The surface that this nanobody covers on small ribosomal subunit protein uS9 brings together strand, helix and loop residues. It offers a hydrophobic patch, accompanied by polar and charged groups that can form hydrogen bonds and salt bridges.

Target sequence: MAQIIPTSQKGTKDKKRIEFLATGKRKNSIARVRLSSGDGTMVINERPLSTYFGRATLQMLVRQPFEETGTAGKFNVNVNVCGGGLSGQAGAVRHGISRALLKMNLDLRKPLKTAGFLTRDAREKERRKVGCRKARRRPQYSKR

Starting nanobody: EVQLVESGGGLVQAGGSLRLSCVASGITVSEEVMAWYRQPPGNERDWVATIFEEVPLYADSVKGRFTVSRDNAKNTLYLQMNSLEPEDTATYYCWDRQNEIWGQGTLVTVSS

The two are predicted to dock like this:
């Protein structure tokens, strides 16, 4: 009786997921981004983009890197973001998405740089990050 | 061992079309981020197109003229090049992002 439901077919063995990981920063906000192929699903702190960022302007901010690279609707992102307010968090997410896209294809640098999405507040390079605990973010590059 | 072998290059007149193939072994093409690059004579290697799973990306200079695709059954990456121009003359290379492996290249010459 247990196996009455037909199993899902196709792609059951394709477990080699391609993910590109990057960290984005804006003011006191830090975003850890996981980029993968998909239908454009965006999840922020385990919630849909439109639920987490209620203002349409912030949602557009998060989508901008995909629009500038012509990849809208083609990638899924899963983001853990903390620190700062929602506006700063949206900026950190945009920055992190842009860096993840760059890791996927280094030649997207030109449109992302021209749009200003690879730039963040440079003052954080020499200080420890605030908001998130250091154990949850990438190693600090205040110096080599 | 990962190996990429390009083919399909040749001499073609401006305005013509050509399809390049990159046969892969040691990887499954659908599980990699695959790309085409080209190196014009005497110049640096330039990005042409990337395919990430089902998502194609193109350099501005080739948008609308070139199409990257793959055939998973043949484990082969393709580059369809239409409306070729003399500046498209280059050696074309297949590239695997994750393994950072290049093929040997295939020469495309576009005469005016």
């Amino acid at each position: 009786m247990a196996q009455i439901i037909p199993t899902s077919q196709k792609g059951t063995k394709d477990k080699k997921r391609i993910e590109f990981l990057a960290t984005g920063k804006r003011k006191n906000s830090i975003a850890r981004v996981r980029l993968s192929s998909g239908d454009g699903t965006m999840v922020i702190n385990e919630r849909p983009l439109s639920t987490y960022f209620g203002r349409a302007t912030l949602q557009m901010l998060v989508r901008q890197p995909f629009e500038e690279t012509g990849t809208a609707g083609k990638f899924n992102v899963n983001v853990n973001v903390c620190g700062g307010g929602l506006s700063g968090q949206a900026g950190a997410v945009r920055h992190g998405i842009s860096r993840a896209l760059l890791k996927m294809n280094l030649d997207l640098r030109k449109p992302l740089k021209t749009a200003g999405f690879l730039t963040r507040d440079a003052r954080e390079k020499e200080r420890r990050k605030v908001g998130c605990r250091k154990a949850r973010r990438r190693p600090q590059y205040s110096k080599r | 061992e990962v190996q990429l072998v390009e083919s399909g290059g040749g001499l073609v007149q401006a305005g013509g079309s050509l399809r390049l193939s990159c046969v892969a072994s040691g990887i499954t093409v659908s599980e990699e981020v695959m790309a085409w690059y080209r190196q014009p004579p005497g110049n640096e290697r330039d990005w042409v197109a990337t395919i990430f799973e089902e998502v194609p990306l193109y350099a501005d200079s080739v948008k609308g003229r070139f199409t990257v695709s793959r055939d998973n059954a043949k484990n082969t990456l393709y580059l369809q090049m239409n409306s070729l121009e003399p500046e498209d003359t280059a050696t074309y290379y297949c590239w695997d992002r994750q393994n950072e492996i290049w093929g040997q290249g295939t020469l495309v010459t576009v005469s005016s």

Residues are numbered sequentially along each chain, not by an antibody scheme. All structures and binding changes described here are computed predictions, not experimental observations.

In the starting design, binder F52 in CDR2 rests against target I18, F20, S37, F75 and M104, and binder V55 and L57 extend the nonpolar contact. The framework also contributes, with binder Y37 hydrogen-bonding to target D107 and binder W47 lying against target N105 and D107. Each variant is made from, and compared with, the best design so far, called the baseline.

## Variant 1: Q98->E

Binder Q98, in CDR3, only grazes target I18. Replacing it with glutamate gives a predicted loss. The variant cannot be placed reliably on the target, so the cause is uncertain, although a charge may be poorly accommodated beside nonpolar I18.

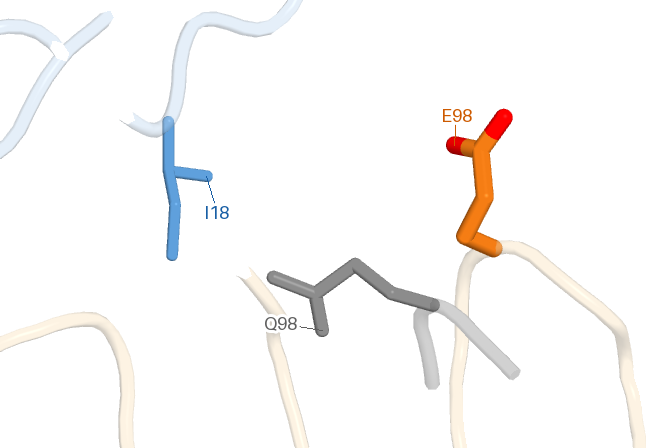
Q98->E near target I18, with the old side chain gray, the new one orange and the target blue. These views use one predicted model apiece and draw its polar contacts as dashes; some don't hold up in repeat predictions, and the text doesn't count them.

## Variant 2: F52->S/V55->W/L57->Q

Three CDR2 residues change together: F52 on the hydrophobic patch, V55 against target K74 and F75, and L57 against target T71 and L108. The combination ranks worse and yields no dependable pose. Lost nonpolar contact or crowding by tryptophan could be responsible, but this variant cannot separate them.

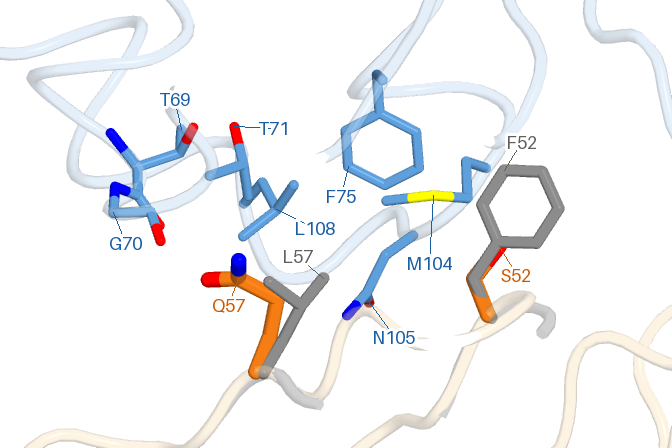
F52->S and L57->Q, overlaid on the baseline pose, near target T71, F75, M104 and L108.

## Variant 3: F52->S

Serine now replaces only binder F52, whose ring contacts target I18, F20, S37, F75 and M104. Predicted affinity decreases, and again the binding position is unresolved. A small polar side chain probably cannot cover this largely nonpolar surface as an aromatic ring does.

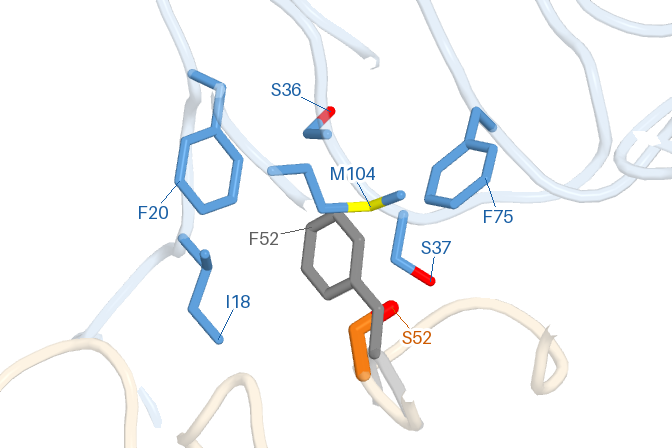
F52->S, overlaid on the baseline pose, among target I18, F20, S37, F75 and M104.

## Variant 4: E53->G

Binder E53, in CDR2, lies against target S37 and hydrogen-bonds to it. Mutation to glycine is predicted to be advantageous, and this variant becomes the baseline. G53 hardly reaches S37, so the contacts do not explain the gain. Added backbone freedom may ease the fit of this version of the loop.

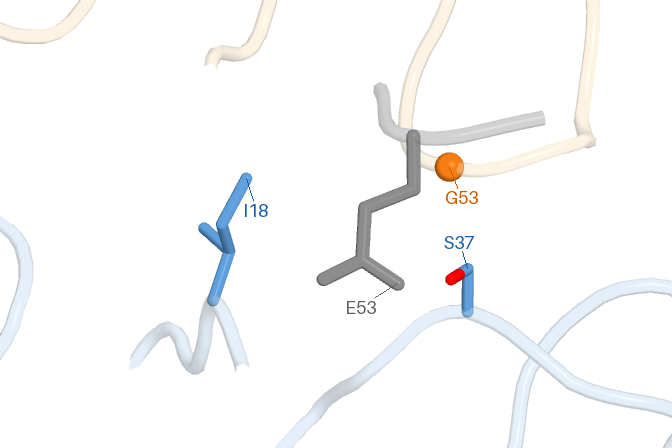
E53->G beside target I18 and S37.

## Variant 5: R97->K

In CDR3, binder R97 hydrogen-bonds to the backbone of target K103. Lysine, which keeps the positive charge, is expected to hurt on this baseline, so arginine stays. K97 retains the hydrogen bond and adds contact with target F20 and M104, leaving the loss without an evident structural cause.

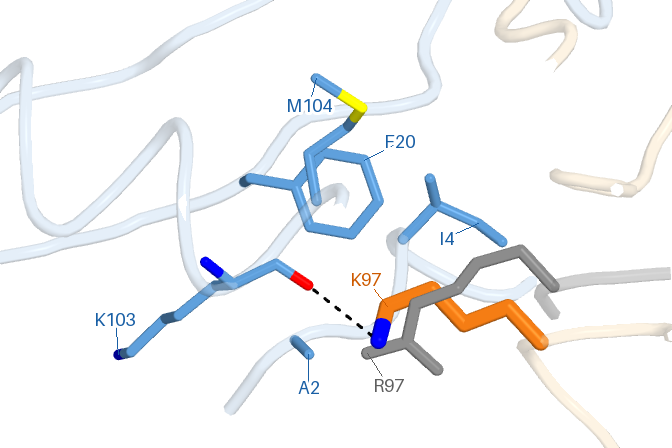
R97->K near target F20, K103 and M104.

## Variant 6: E32->D

Binder E32, in CDR1, forms a salt bridge with target K16 in the starting design, but in the current baseline merely brushes target I18. Shortening it to aspartate is predicted to be tolerated, with essentially no change, and E32 is kept. D32 makes the same marginal contact, suggesting that side-chain length matters little here.

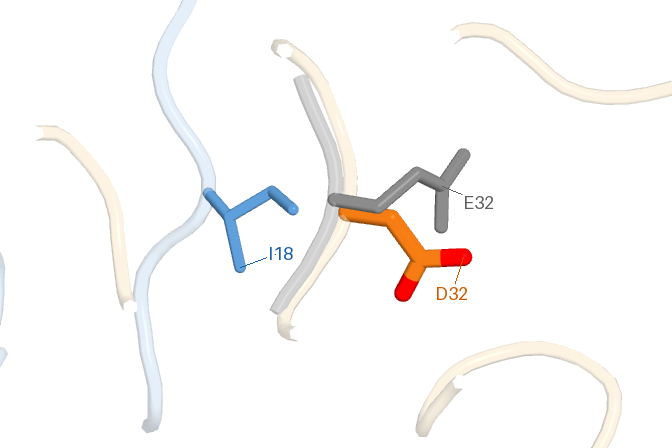
E32->D beside target I18.

## Variant 7: G53->E/P56->V

This variant restores glutamate at binder position 53 and replaces a CDR2 proline with valine. Beforehand, G53 and P56 make only glancing contact with target S37 and K74, respectively. Predicted affinity increases, and both mutations are carried forward.

E53 now lies against target I18 and S37, hydrogen-bonding to S37 and to the I18 backbone. The backbone of V56 hydrogen-bonds to target K74, while binder F52 loses a contact with target S36. This baseline differs from the start only by P56->V, which points to that mutation as the source of the net gain. Removing the proline ring plausibly frees the loop to align its polar groups.

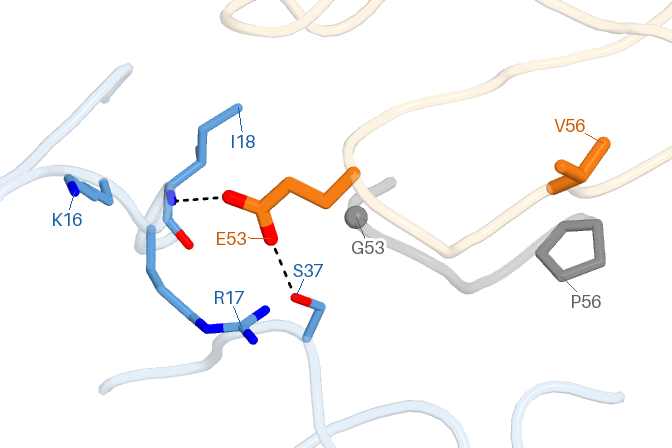
G53->E/P56->V with target K16, R17, I18 and S37.

## Variant 8: R97->K

Binder R97, still hydrogen-bonded to the backbone of target K103, is again changed to lysine. This time the variant ranks better and becomes the baseline. K97 keeps the bond and rests against target M104, presumably through its aliphatic stem. Similar contacts appear in variant 5, so they do not explain the reversal. The effect apparently depends on the altered CDR2.

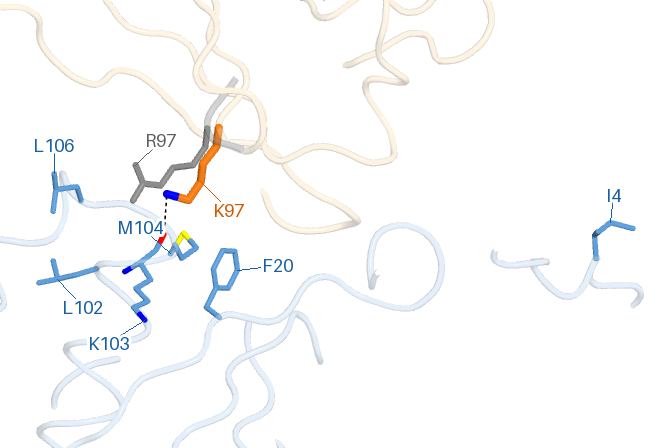
R97->K among target F20, L102, K103, M104 and L106.

## Variant 9: E54->Q/K97->E

Binder E54, in CDR2, hydrogen-bonds to target S37, while binder K97 engages target K103 and M104. Neutralizing the first and reversing the charge of the second produces a large predicted loss, with no trustworthy pose. Glutamate cannot donate lysine's hydrogen bond to a backbone carbonyl, a plausible cause, although E54->Q may contribute too.

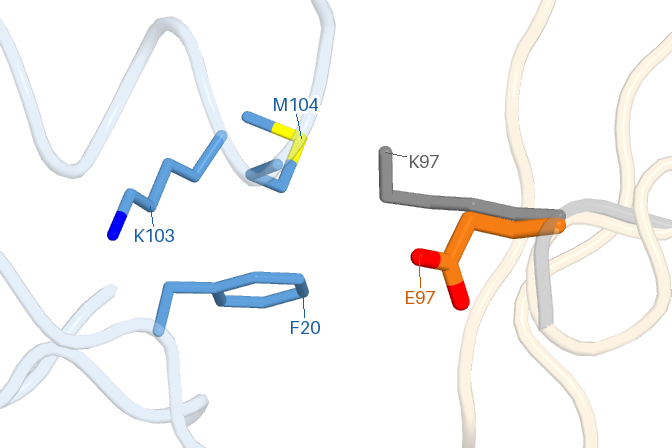
K97->E, overlaid on the baseline pose, near target F20, K103 and M104.

## Variant 10: V55->I

Binder V55 sits against target S37 and F75, and isoleucine enlarges it by one carbon. The mutation is predicted to be severely damaging. I55 keeps both contacts and reaches target K74, but binder E54 loses its hydrogen bond to S37 and binder Y37 its packing against target D107. The extra bulk probably disturbs how the nanobody seats, costing more than the added contact returns.

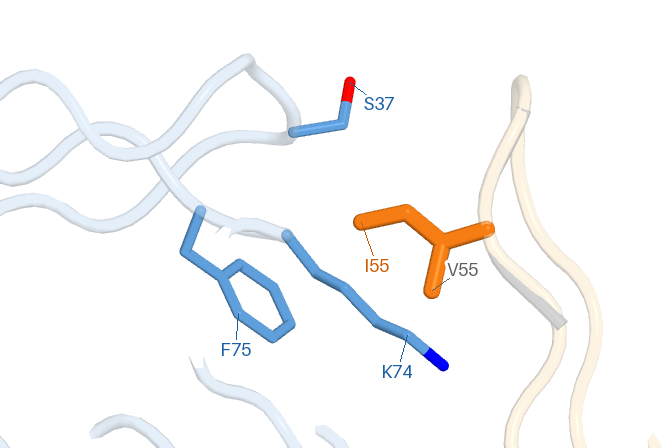
V55->I against target S37, K74 and F75.

## Variant 11: V55->A

The same valine, touching target S37 and F75, is now trimmed to alanine. Predicted affinity decreases sharply, and no reliable complex emerges. Alanine likely leaves too little nonpolar surface against F75. Together with the isoleucine result, this suggests a narrow size preference at binder position 55.

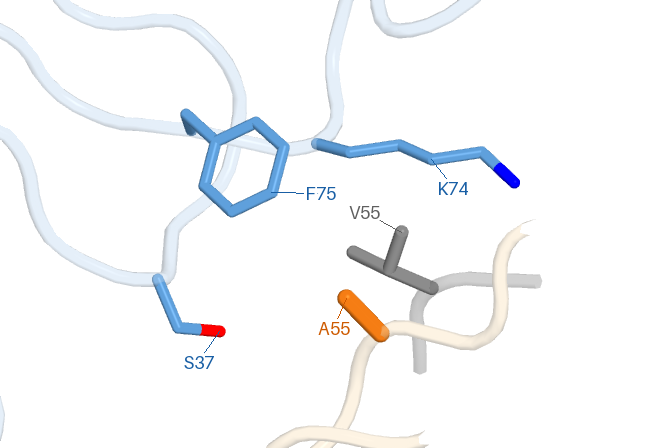
V55->A with target S37, K74 and F75.

## Variant 12: V33->A/V56->I/K97->E

These mutations span all three CDRs. Binder V33 contacts target I18 and F20, V56 bonds through its backbone to target K74, and K97 meets target K103 and M104. The variant ranks far worse, and its placement is uncertain. Sharing K97->E with variant 9 makes the charge reversal a suspect, but reduced packing at position 33 or added bulk at 56 could also matter.

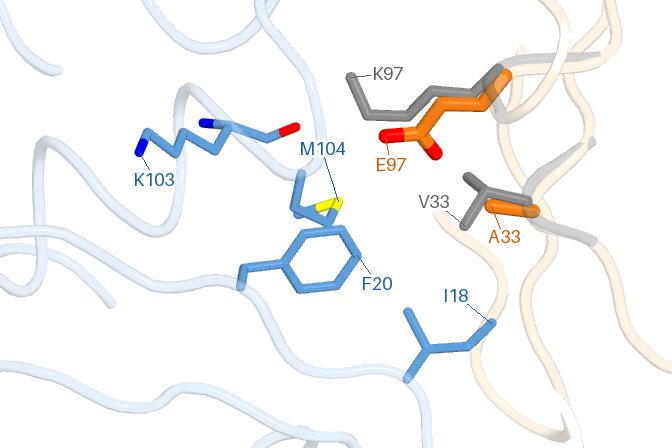
K97->E and V33->A, overlaid on the baseline pose, near target I18, F20, K103 and M104.

## Variant 13: L57->S

Binder L57 nestles against target T71, K74 and M104. Substituting serine is expected to hurt greatly. The new contacts cannot be assigned with confidence, but serine is probably too short and polar to replace leucine against the methionine and the carbon-rich parts of the threonine and lysine.

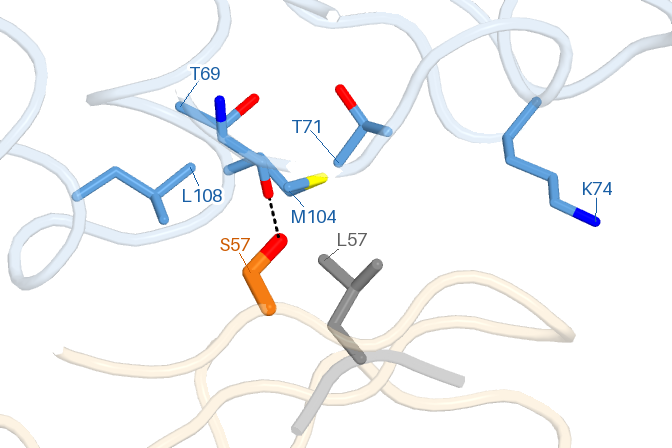
L57->S near target T71, K74, M104 and L108.

## Variant 14: E53->T/E54->Q/V55->I

All three of these binder residues contact target S37, with E53 also engaging target I18 and V55 target F75. Changing them together brings a large predicted loss.

The nanobody shifts. T53 bonds to S37 but no longer engages I18, Q54 bonds to the backbone of target G38, and I55 meets target K74 and F75. Binder T50, F52 and L57 gain packing against target N105, S37 and L108, respectively. However, F52 leaves target F75, L57 leaves target M104, and V56 loses its bond to target K74. These exchanges appear unfavorable. Since V55->I alone gives a large predicted loss, the effects of the other two mutations remain unclear.

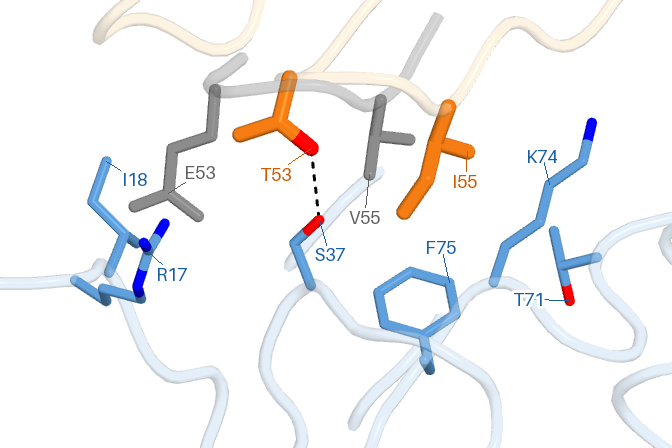
V55->I and E53->T with target I18, S37, K74 and F75.

## Variant 15: E31->L/T50->I/Q98->F

Three polar binder residues become hydrophobic. E31 in CDR1 and Q98 in CDR3 only skim target I18, while T50 in CDR2 hydrogen-bonds to target N105. The result is a predicted gain, and all three mutations are kept.

I50 trades the hydrogen bond for packing against target M104 and N105. L31 remains peripheral, and F98 has no consistent target contact. Extending the nonpolar interface through I50 is a reasonable explanation, but no variant isolates it.

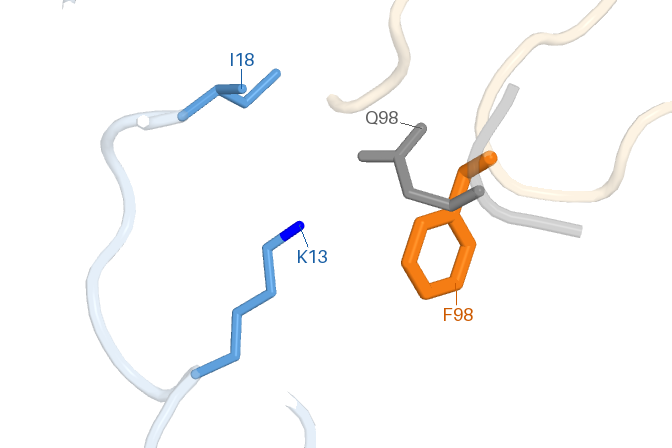
Q98->F with target K13 and I18.

## What the target favors

Variant 15 is the best design overall. It carries E31->L/T50->I/P56->V/R97->K/Q98->F, ranks far better than the start and has a confidently predicted interface.

Final sequence: EVQLVESGGGLVQAGGSLRLSCVASGITVSLEVMAWYRQPPGNERDWVAIIFEEVVLYADSVKGRFTVSRDNAKNTLYLQMNSLEPEDTATYYCWDKFNEIWGQGTLVTVSS

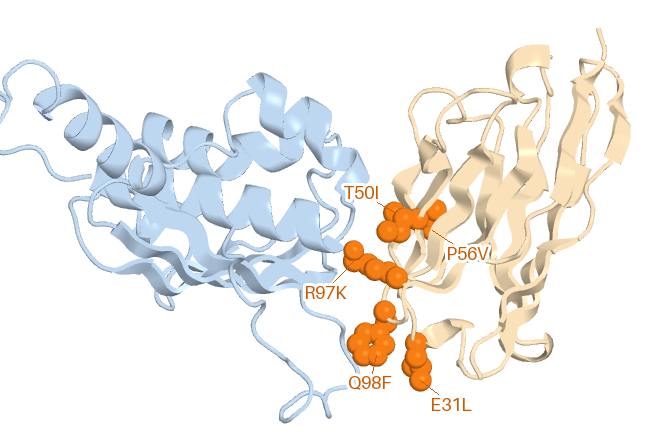
The final complex, with the target pale blue, the binder pale orange and side chains that differ from the start as orange spheres.

The predictions favor an interface built around CDR2. On the binder, that means aromatic F52 on the hydrophobic patch, valine at 55 against target F75, and leucine at 57 against target T71, K74 and M104. Valine is preferred to proline at 56, where the backbone bonds to target K74. Binder V33 and I50 add nonpolar contact, although neither is tested alone.

Polar contacts complete the modelled interface. Binder E53 and E54 bond to target S37, and E54 forms a salt bridge with target R17. Framework Y37 and W47 meet target D107. Binder position 97 appears to need a positive hydrogen-bond donor for the target K103 backbone, with lysine favored in the E53/V56 background.

The predictions argue against serine at 52 or 57, against enlarging or shrinking V55 and, less directly, against glutamate at 97. Glutamate at 98 is also disfavored in the starting background. Added contacts alone are a poor guide, because their predicted value depends on how the rest of the interface responds.